# Fitting a minibinder to an McjB domain protein

An arginine stands out at this site, projecting from a helix beside a stretch of largely nonpolar strands. It belongs to the target, the microcin J25-processing protein McjB C-terminal domain-containing protein from Actinomycetes. Every structure and binding outcome here is computed, not measured.

Target sequence: MSTHMVPESGIRLPMRKQVPARTAVAAARLLALLPPRHIRRALNLLRRGARPAGFQDALTARTAVISVSTRCAGGEGCLQRSLATAILCRMAGHWPQWCAGVRTQPLRAHAWVEVEGVPVGEPYPAHYFQLLVHVPEVPSERG

Starting binder, 64 residues: EEEEELEEMKKYAKGHGEIGAKFLKALKEALKDEDEDDAKFYAVLAAIKNPEYAPFALFILKNQ

In silico complex, binder last:
């Protein structure tokens, strides 16, 4: 029996949250069309000046991205989803670690975001994909 | 051994027409700049966009 019949309405974002999420998705679709070095440079530029993201900040952003974009909700949309999640976090003033990597059995590549080494909203544990590249978290100041 | 792996990547990319040519061109530019992160970034993003490029990403990972 479903235990989440009420949360179906919780997937619908209020308008004030839908606009930023749709903006991030649109920006991510355009960014994903660029050559990889331009994507890397754009992400590094976006990271500048941001505060560290908390895990819940990144999870909320990822959930919003998925709720407004069926492509980002699907398995083949991981690049656009991860980019939109990072962009939305940045629009809120934070930056998670943006990651991409591979696994060998099966041989697959994936893109995702992490906070403090923990993949955000992914169905896989840490290190399921071997990290190949990242745009790192913003370190905490003298914490 | 690096030459053999690069040759394997060239052979694989050659079989993929325009996409393979773009991958090789971008990879050569990244390696000419001696920016290892650009090469890694290109390889993994290419593999995400087209799974046929996954061997290129694996090649880079094995040479970390």
């Amino acid at each position: 029996m479903s235990t989440h019949m009420v949360p179906e309405s919780g997937i619908r974002l209020p308008m004030r949250k839908q606009v930023p999420a749709r903006t991030a998705v649109a920006a991510a679709r355009l960014l994903a069309l660029l050559p990889p070095r331009h994507i890397r440079r754009a992400l590094n530029l976006l990271r500048r000046g941001a505060r560290p993201a908390g895990f819940q900040d990144a999870l909320t952003a990822r959930t919003a991205v998925i709720s407004v974009s069926t492509r980002c909700a699907g398995g083949e949309g991981c690049l656009q989803r991860s980019l939109a999640t990072a962009i939305l976090c940045r629009m809120a003033g934070h930056w998670p670690q943006w990651c991409a990597g591979v696994r060998t059995q099966p041989l697959r590549a994936h893109a995702w975001v992490e906070v403090e080494g923990v993949p955000v909203g992914e169905p896989y544990p840490a290190h399921y994909f071997q990290l190949l590249v990242h745009v790192p978290e913003v370190p905490s100041e003298r914490g | 051994e690096e030459e053999e792996e690069l040759e394997e990547m060239k052979k694989y990319a050659k079989g993929h027409g325009e996409i393979g040519a773009k991958f090789l061109k971008a990879l050569k530019e990244a390696l000419k700049d001696e920016d290892e992160d650009d090469a890694k970034f290109y390889a993994v993003l290419a593999a995400i966009k087209n799974p046929e490029y996954a061997p290129f990403a694996l090649f880079i990972l094995k040479n970390q």

Each variant alters the incumbent, the best design so far. Mutated residues are the binder's, and the partners they touch are the target's.

## Variant 1

Problem: Leu45 rests against Pro36, Ile39 and Trp98. With phenylalanine in its place, do we lose affinity?

Solution: No, predicted affinity is kept, and the incumbent stays. The ring adds Leu79 while binder Val44 loses target Val133, perhaps an even trade.

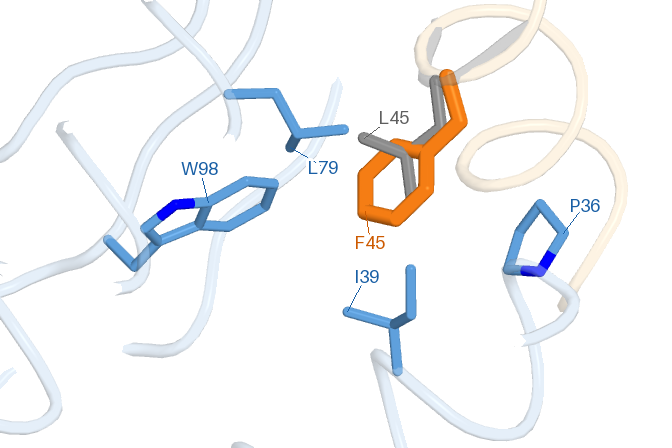
Phenylalanine (orange) in place of Leu45 (gray), with target Pro36, Ile39, Leu79 and Trp98 (blue). In every panel, a dashed line is a polar contact in that particular model; the text counts only contacts that most of the models share.

## Variant 2

Problem: Asp35 pairs with Arg40; Phe41 touches Arg40, Trp98 and Val133; Tyr42 meets Pro36; Lys49 contacts Ala32, Leu34 and Leu79. Do glutamate, tryptophan, lysine and arginine in their respective places strengthen or weaken the complex?

Solution: Neither, as modelled. Trp41 adds Ile39 and Val135, but losses may offset this: Glu35 forms no salt bridge, Arg49 keeps only Ala32, and Lys42 sits near the like-charged target Arg37.

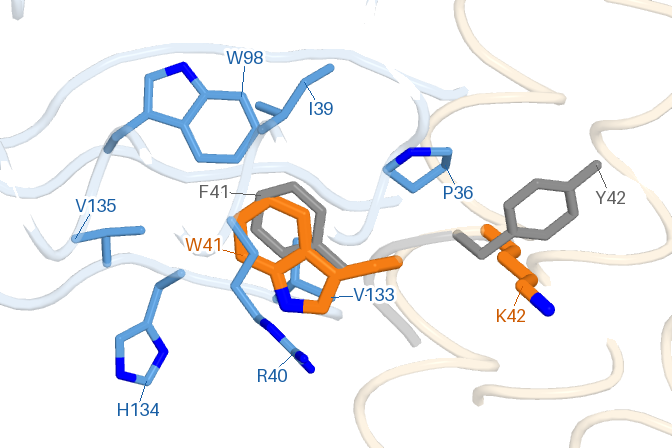
Tryptophan and lysine in place of Phe41 and Tyr42, with target Pro36, Arg40 and Trp98.

## Variant 3

Problem: Phe41 lies against Arg40, Trp98 and Val133. With aspartate in its place, is binding stronger or weaker?

Solution: Weaker, by prediction, with no reliable placement of the binder. A short, charged side chain probably suits this greasy patch poorly.

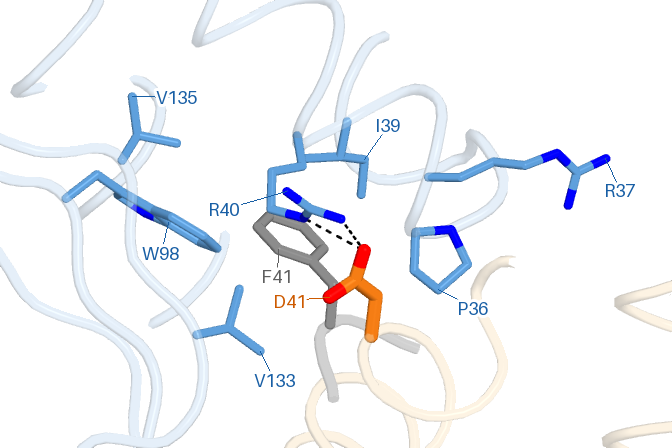
Aspartate in place of Phe41, with target Arg40, Trp98 and Val133.

## Variant 4

Problem: The terminal Gln64 grazes Leu131 and Leu132. Should a variant with valine in its place bind worse than the incumbent?

Solution: No, it is expected to bind about equally. Valine finds no lasting partner, suggesting that the chain's end contributes little.

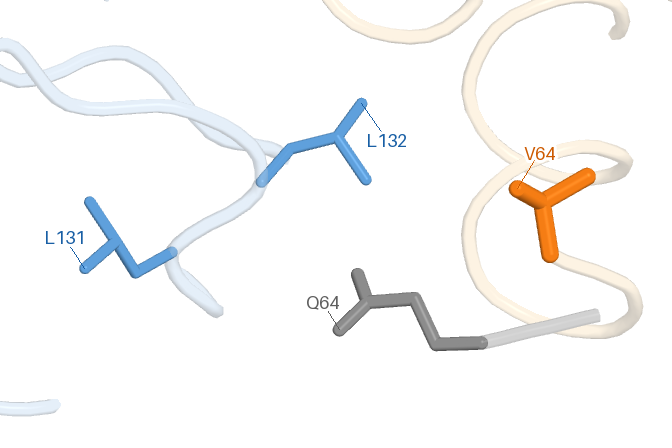
Valine in place of Gln64, with target Leu131 and Leu132.

## Variant 5

Problem: Phe41 covers the Trp98 patch, Lys49 hydrogen-bonds to the target's backbone, Ala57 skims Val102 and Leu132, and Leu58 touches Leu107. With arginine, arginine, isoleucine and tyrosine in their respective places, do we lose affinity?

Solution: Yes, predicted affinity falls, and the binding arrangement is uncertain. Charge at position 41 is a plausible cause, though not isolated.

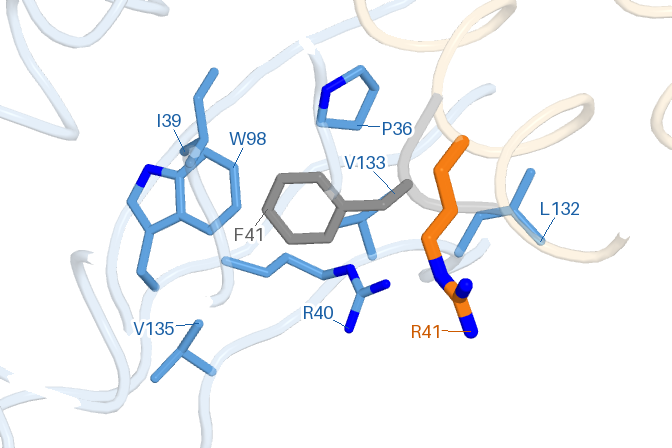
Arginine in place of Phe41, with target Arg40, Trp98 and Val133.

## Variant 6

Problem: Ile48, in the binder's third helix, presses on Ala109, His110 and Ala111. Does glutamine in its place strengthen or weaken the complex?

Solution: It greatly weakens the predicted complex, leaving no dependable pose. This strand probably needs nonpolar cover, whereas a buried amide would demand hydrogen bonds.

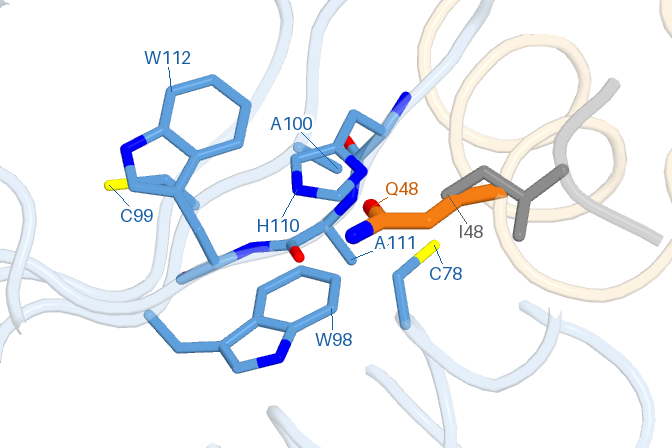
Glutamine in place of Ile48, laid onto the incumbent's pose, with target Trp98, His110 and Ala111.

## Variant 7

Problem: Phe41 meets the Trp98 patch, Tyr42 meets Pro36, Ile48 covers the His110 strand, and Leu61 touches Val102, Gln130 and Leu132. With leucine, tryptophan, aspartate and methionine in their respective places, is binding stronger or weaker?

Solution: Far weaker, as computed, with no trustworthy pose. Burying a charge at position 48 may be costly, but the other mutations could contribute.

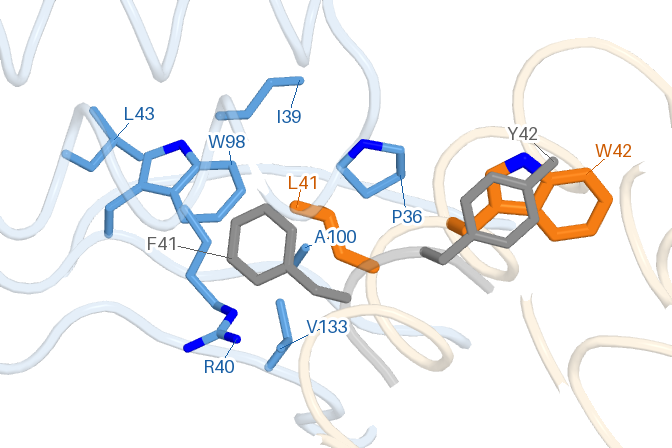
Leucine and tryptophan in place of Phe41 and Tyr42, with target Pro36, Arg40 and Trp98.

## Variant 8

Problem: Should valine in place of Phe41, the ring against Arg40, Trp98 and Val133, make binding worse than the incumbent's?

Solution: Yes, predicted binding is worse, and no clear pose emerges. Valine is nonpolar too, so size or ring shape seems to matter.

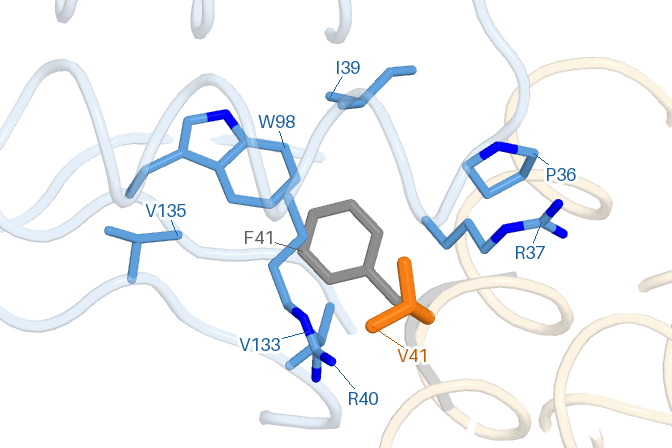
Valine in place of Phe41, with target Arg40, Trp98 and Val133.

## Variant 9

Problem: If we put only tryptophan in place of Phe41, on that same patch, do we lose affinity?

Solution: No, we gain predicted affinity, and this becomes the incumbent. Trp41 keeps the old partners and adds Ile39, Leu43 and Val135, although binder Leu45 loses Trp98. The larger ring probably fills the space between the target's helix and strands better, a benefit apparently masked in variant 2.

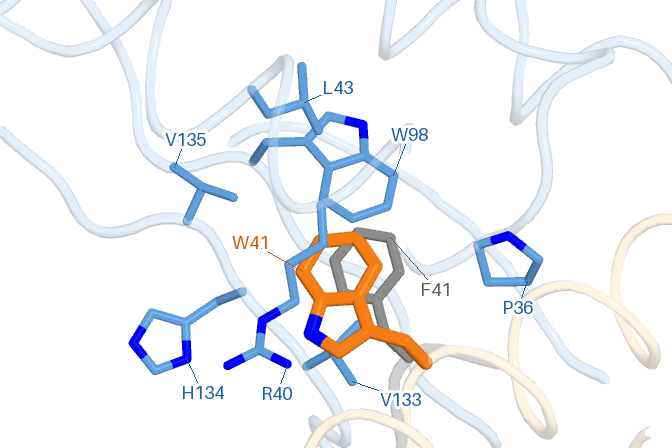
Tryptophan in place of Phe41, with target Arg40, Leu43, Trp98 and Val135.

## Variant 10

Problem: Lys40 brushes Leu132 and Val133. Does arginine in its place strengthen or weaken the complex?

Solution: Neither, in the prediction. Arginine keeps the charge and the same faint contacts, and Lys40 stays.

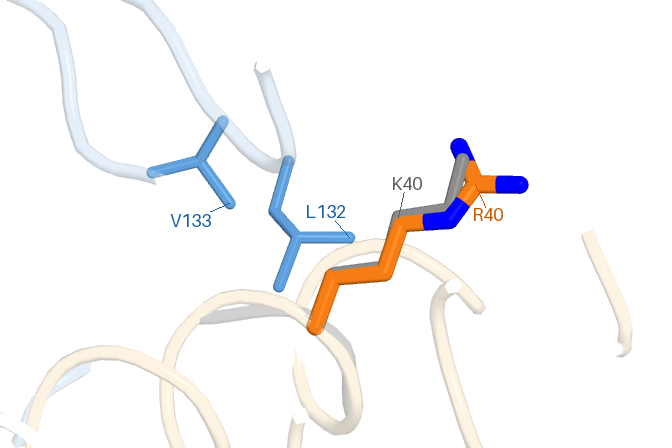
Arginine in place of Lys40, with target Leu132 and Val133.

## Variant 11

Problem: Ile60, in the fourth helix, just reaches Leu132. With lysine in its place, is binding stronger or weaker?

Solution: Weaker, as modelled. Lysine also grazes Leu132, and binder Leu58 gains target Val102, so the contacts do not explain the decline.

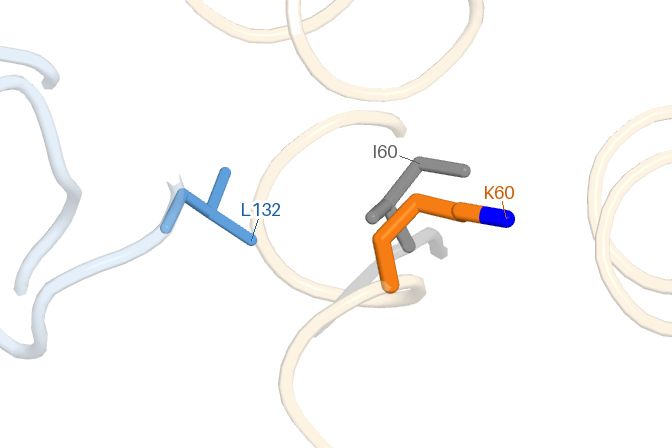
Lysine in place of Ile60, with target Leu132.

## Variant 12

Problem: Lys62 has no regular target partner. Should glutamate in its place make binding worse?

Solution: No, predicted binding is about the same. Glutamate also stays clear of the target, which probably makes the charge reversal tolerable.

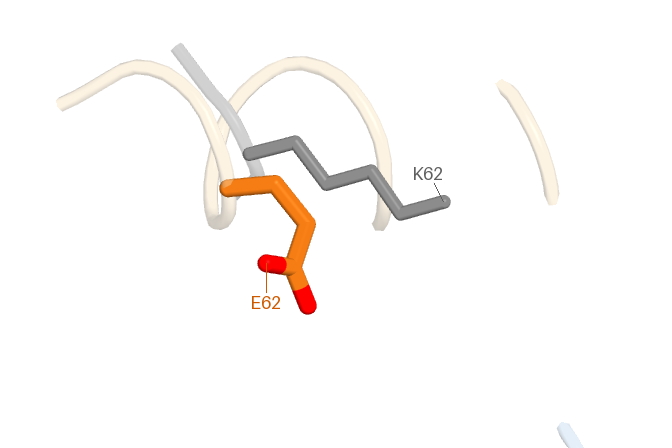
Glutamate in place of Lys62, with no target residue nearby.

## Variant 13

Problem: Asp37 forms a salt bridge with Arg40, Tyr42 touches Pro36, Lys49 hydrogen-bonds to Ala32's backbone, and Lys62 lacks a partner. With glutamate, phenylalanine, arginine and glutamate in their respective places, do we lose affinity?

Solution: No, computed affinity rises, and all four mutations enter the incumbent. Glu37 lies against Arg40 without the salt bridge, while Phe42 and Arg49 keep their predecessors' contacts. Binder Leu58 gains Val102 and binder Leu45 loses Ile39. No single mutation or contact clearly accounts for the gain.

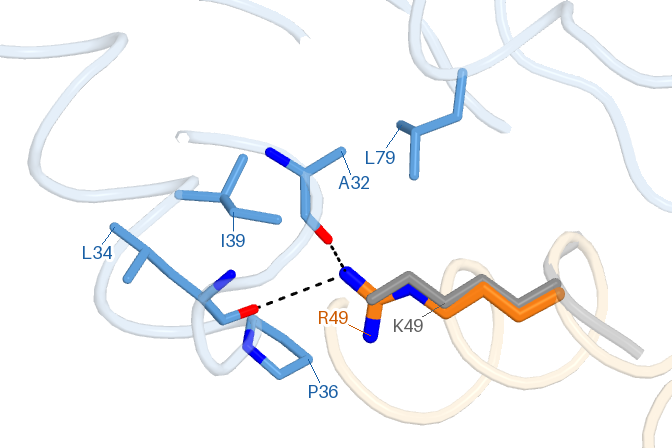
Arginine in place of Lys49, with target Ala32, Leu34 and Leu79.

## Variant 14

Problem: Glu37 touches Arg40, Trp41 fills the Trp98 patch, Ile60 skims Leu132, and Leu61 meets Gln130 and Leu132. Do arginine, lysine, glutamate and phenylalanine in their respective places strengthen or weaken the complex?

Solution: They sharply weaken the modelled complex, leaving its geometry unsettled. Likely contributors are the lost tryptophan ring and new positive charges near target Arg40.

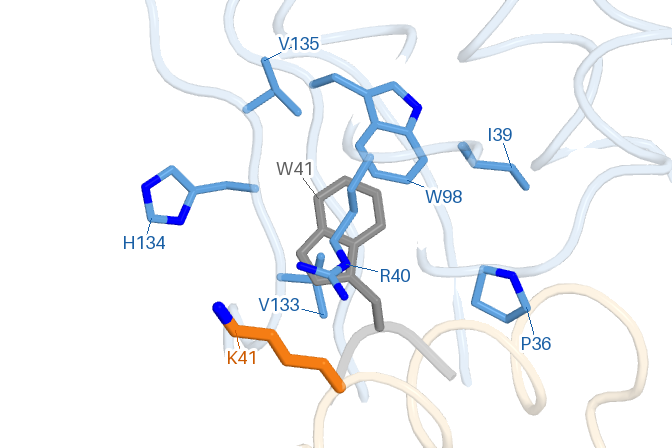
Lysine in place of Trp41, with target Ile39, Arg40 and Trp98.

## Variant 15

Problem: Ala30's backbone hydrogen-bonds to Arg37; Ala54 touches Leu107; Leu58 meets Val102, Thr104 and Leu107; Leu61 meets Gln130 and Leu132. With glutamate, proline, phenylalanine and isoleucine in their respective places, is binding stronger or weaker?

Solution: Much weaker, by prediction. Glu30 loses the hydrogen bond, Pro54 and Phe58 touch only Leu107, and Ile61 moves to Val102 and Thr104. Together the mutations may seat the fourth helix less snugly.

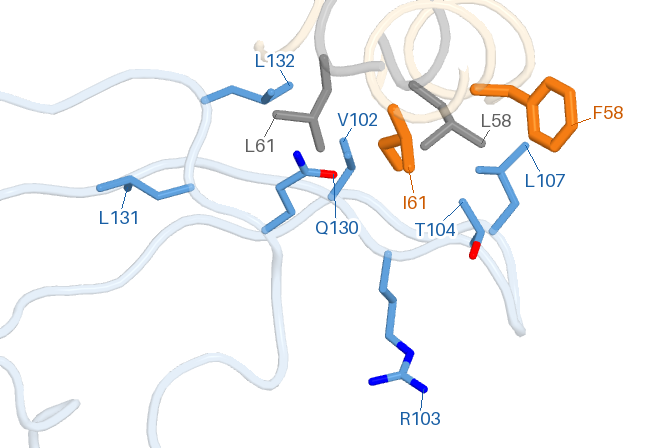
Isoleucine and phenylalanine in place of Leu61 and Leu58, with target Val102, Thr104, Leu107 and Leu132.

## Variant 16

Problem: Pro55 leans on Leu107 in a target loop. Should glutamate in its place make binding worse than the incumbent's?

Solution: Yes, worse binding is expected. Glutamate scarcely reaches Leu107, which probably prefers proline's nonpolar ring.

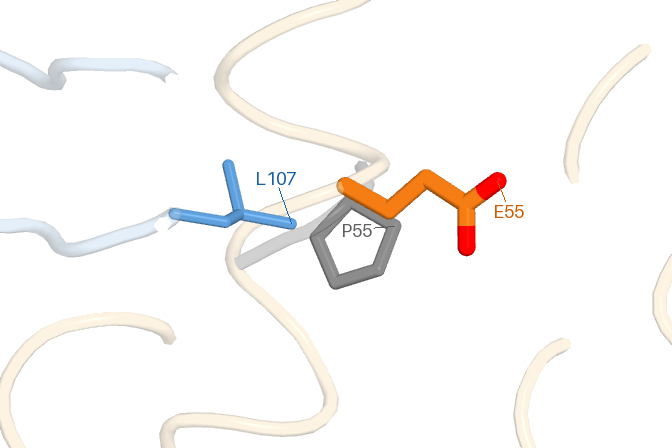
Glutamate in place of Pro55, with target Leu107.

## Variant 17

Problem: Met9, in the first helix, makes no persistent target contact. With leucine in its place, do we lose affinity?

Solution: No, predicted affinity improves, and Leu9 joins the incumbent. It also lies off the interface, so contacts offer no explanation; it may steady the binder's fold.

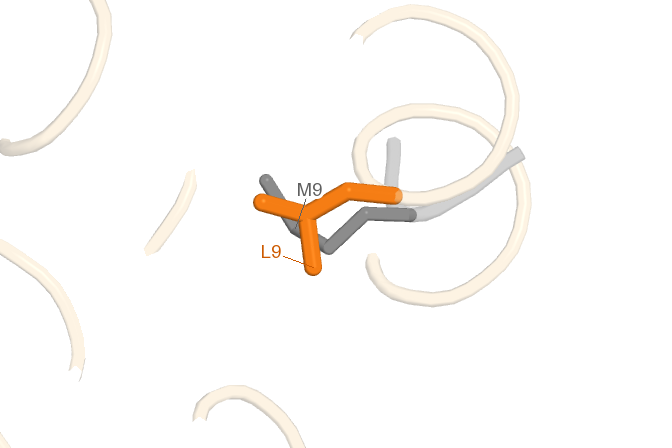
Leucine in place of Met9, with no target residue nearby.

## Variant 18

Problem: Lys40 touches Leu132, Arg49 hydrogen-bonds to Ala32's backbone, Ala54 meets Leu107, and Ala57 brushes Val102 and Leu132. Do glutamine, glutamine, glutamate and threonine in their respective places strengthen or weaken the complex?

Solution: They greatly weaken the computed complex. Glu54 adds Arg108 and a hydrogen bond to Ala109's backbone, and Thr57 settles against Val102, but both glutamines make only glancing contact. Those losses may outweigh the gains.

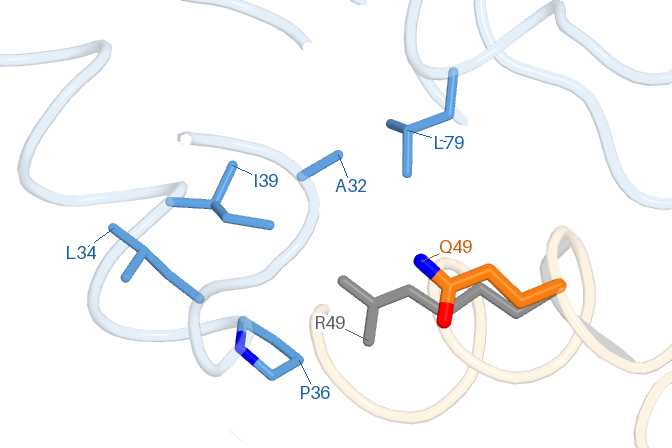
Glutamine in place of Arg49, with target Ala32, Leu34 and Leu79.

## Variant 19

Problem: Asp38 forms a salt bridge with Arg40. With threonine in its place, is binding stronger or weaker?

Solution: Far weaker, as predicted. Threonine offers Arg40 only a hydrogen bond, and binder Lys32 loses target Arg37. The negative charge appears important here.

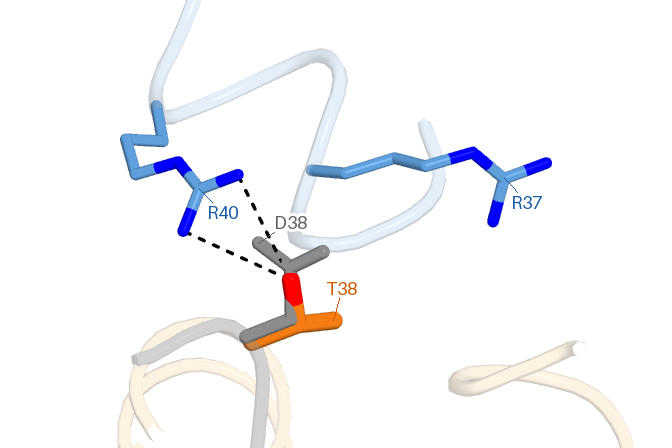
Threonine in place of Asp38, with target Arg37 and Arg40.

## What this target wants

Variant 17 is the overall best, with a confidently modelled interface and far better predicted binding than the start. It carries Leu9, Glu37, Trp41, Phe42, Arg49 and Glu62.

Final sequence: EEEEELEELKKYAKGHGEIGAKFLKALKEALKDEDEEDAKWFAVLAAIRNPEYAPFALFILENQ

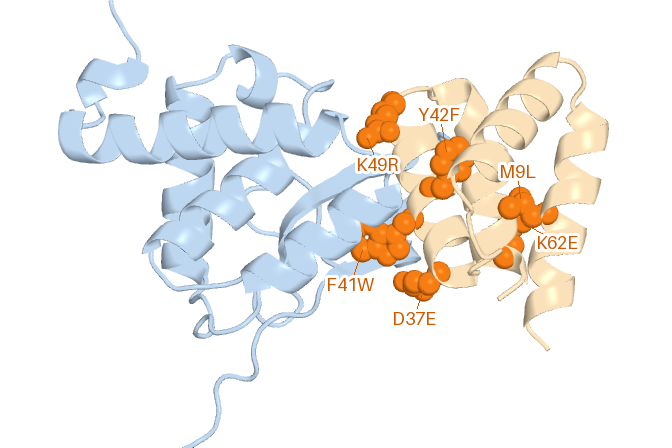
The final complex, with the target pale blue, the binder pale orange and the mutated side chains as orange spheres.

On the binder's third helix, the predictions favor a large aromatic at position 41 against target Trp98, a branched nonpolar residue at 48 over the His110 strand, and an acid at 38 facing target Arg40. The best design also keeps binder Val44 and Leu45 in nonpolar contact, and a long basic side chain at 49 reaching the target's backbone.

On the fourth helix, they favor proline at 55 beside target Leu107 and isoleucine over lysine at 60. Ala54, Leu58 and Leu61 complete the binder's face, though they are changed only in combinations.

The predictions argue against small or charged residues at 41, polar ones at 48, and removing the charge at 38.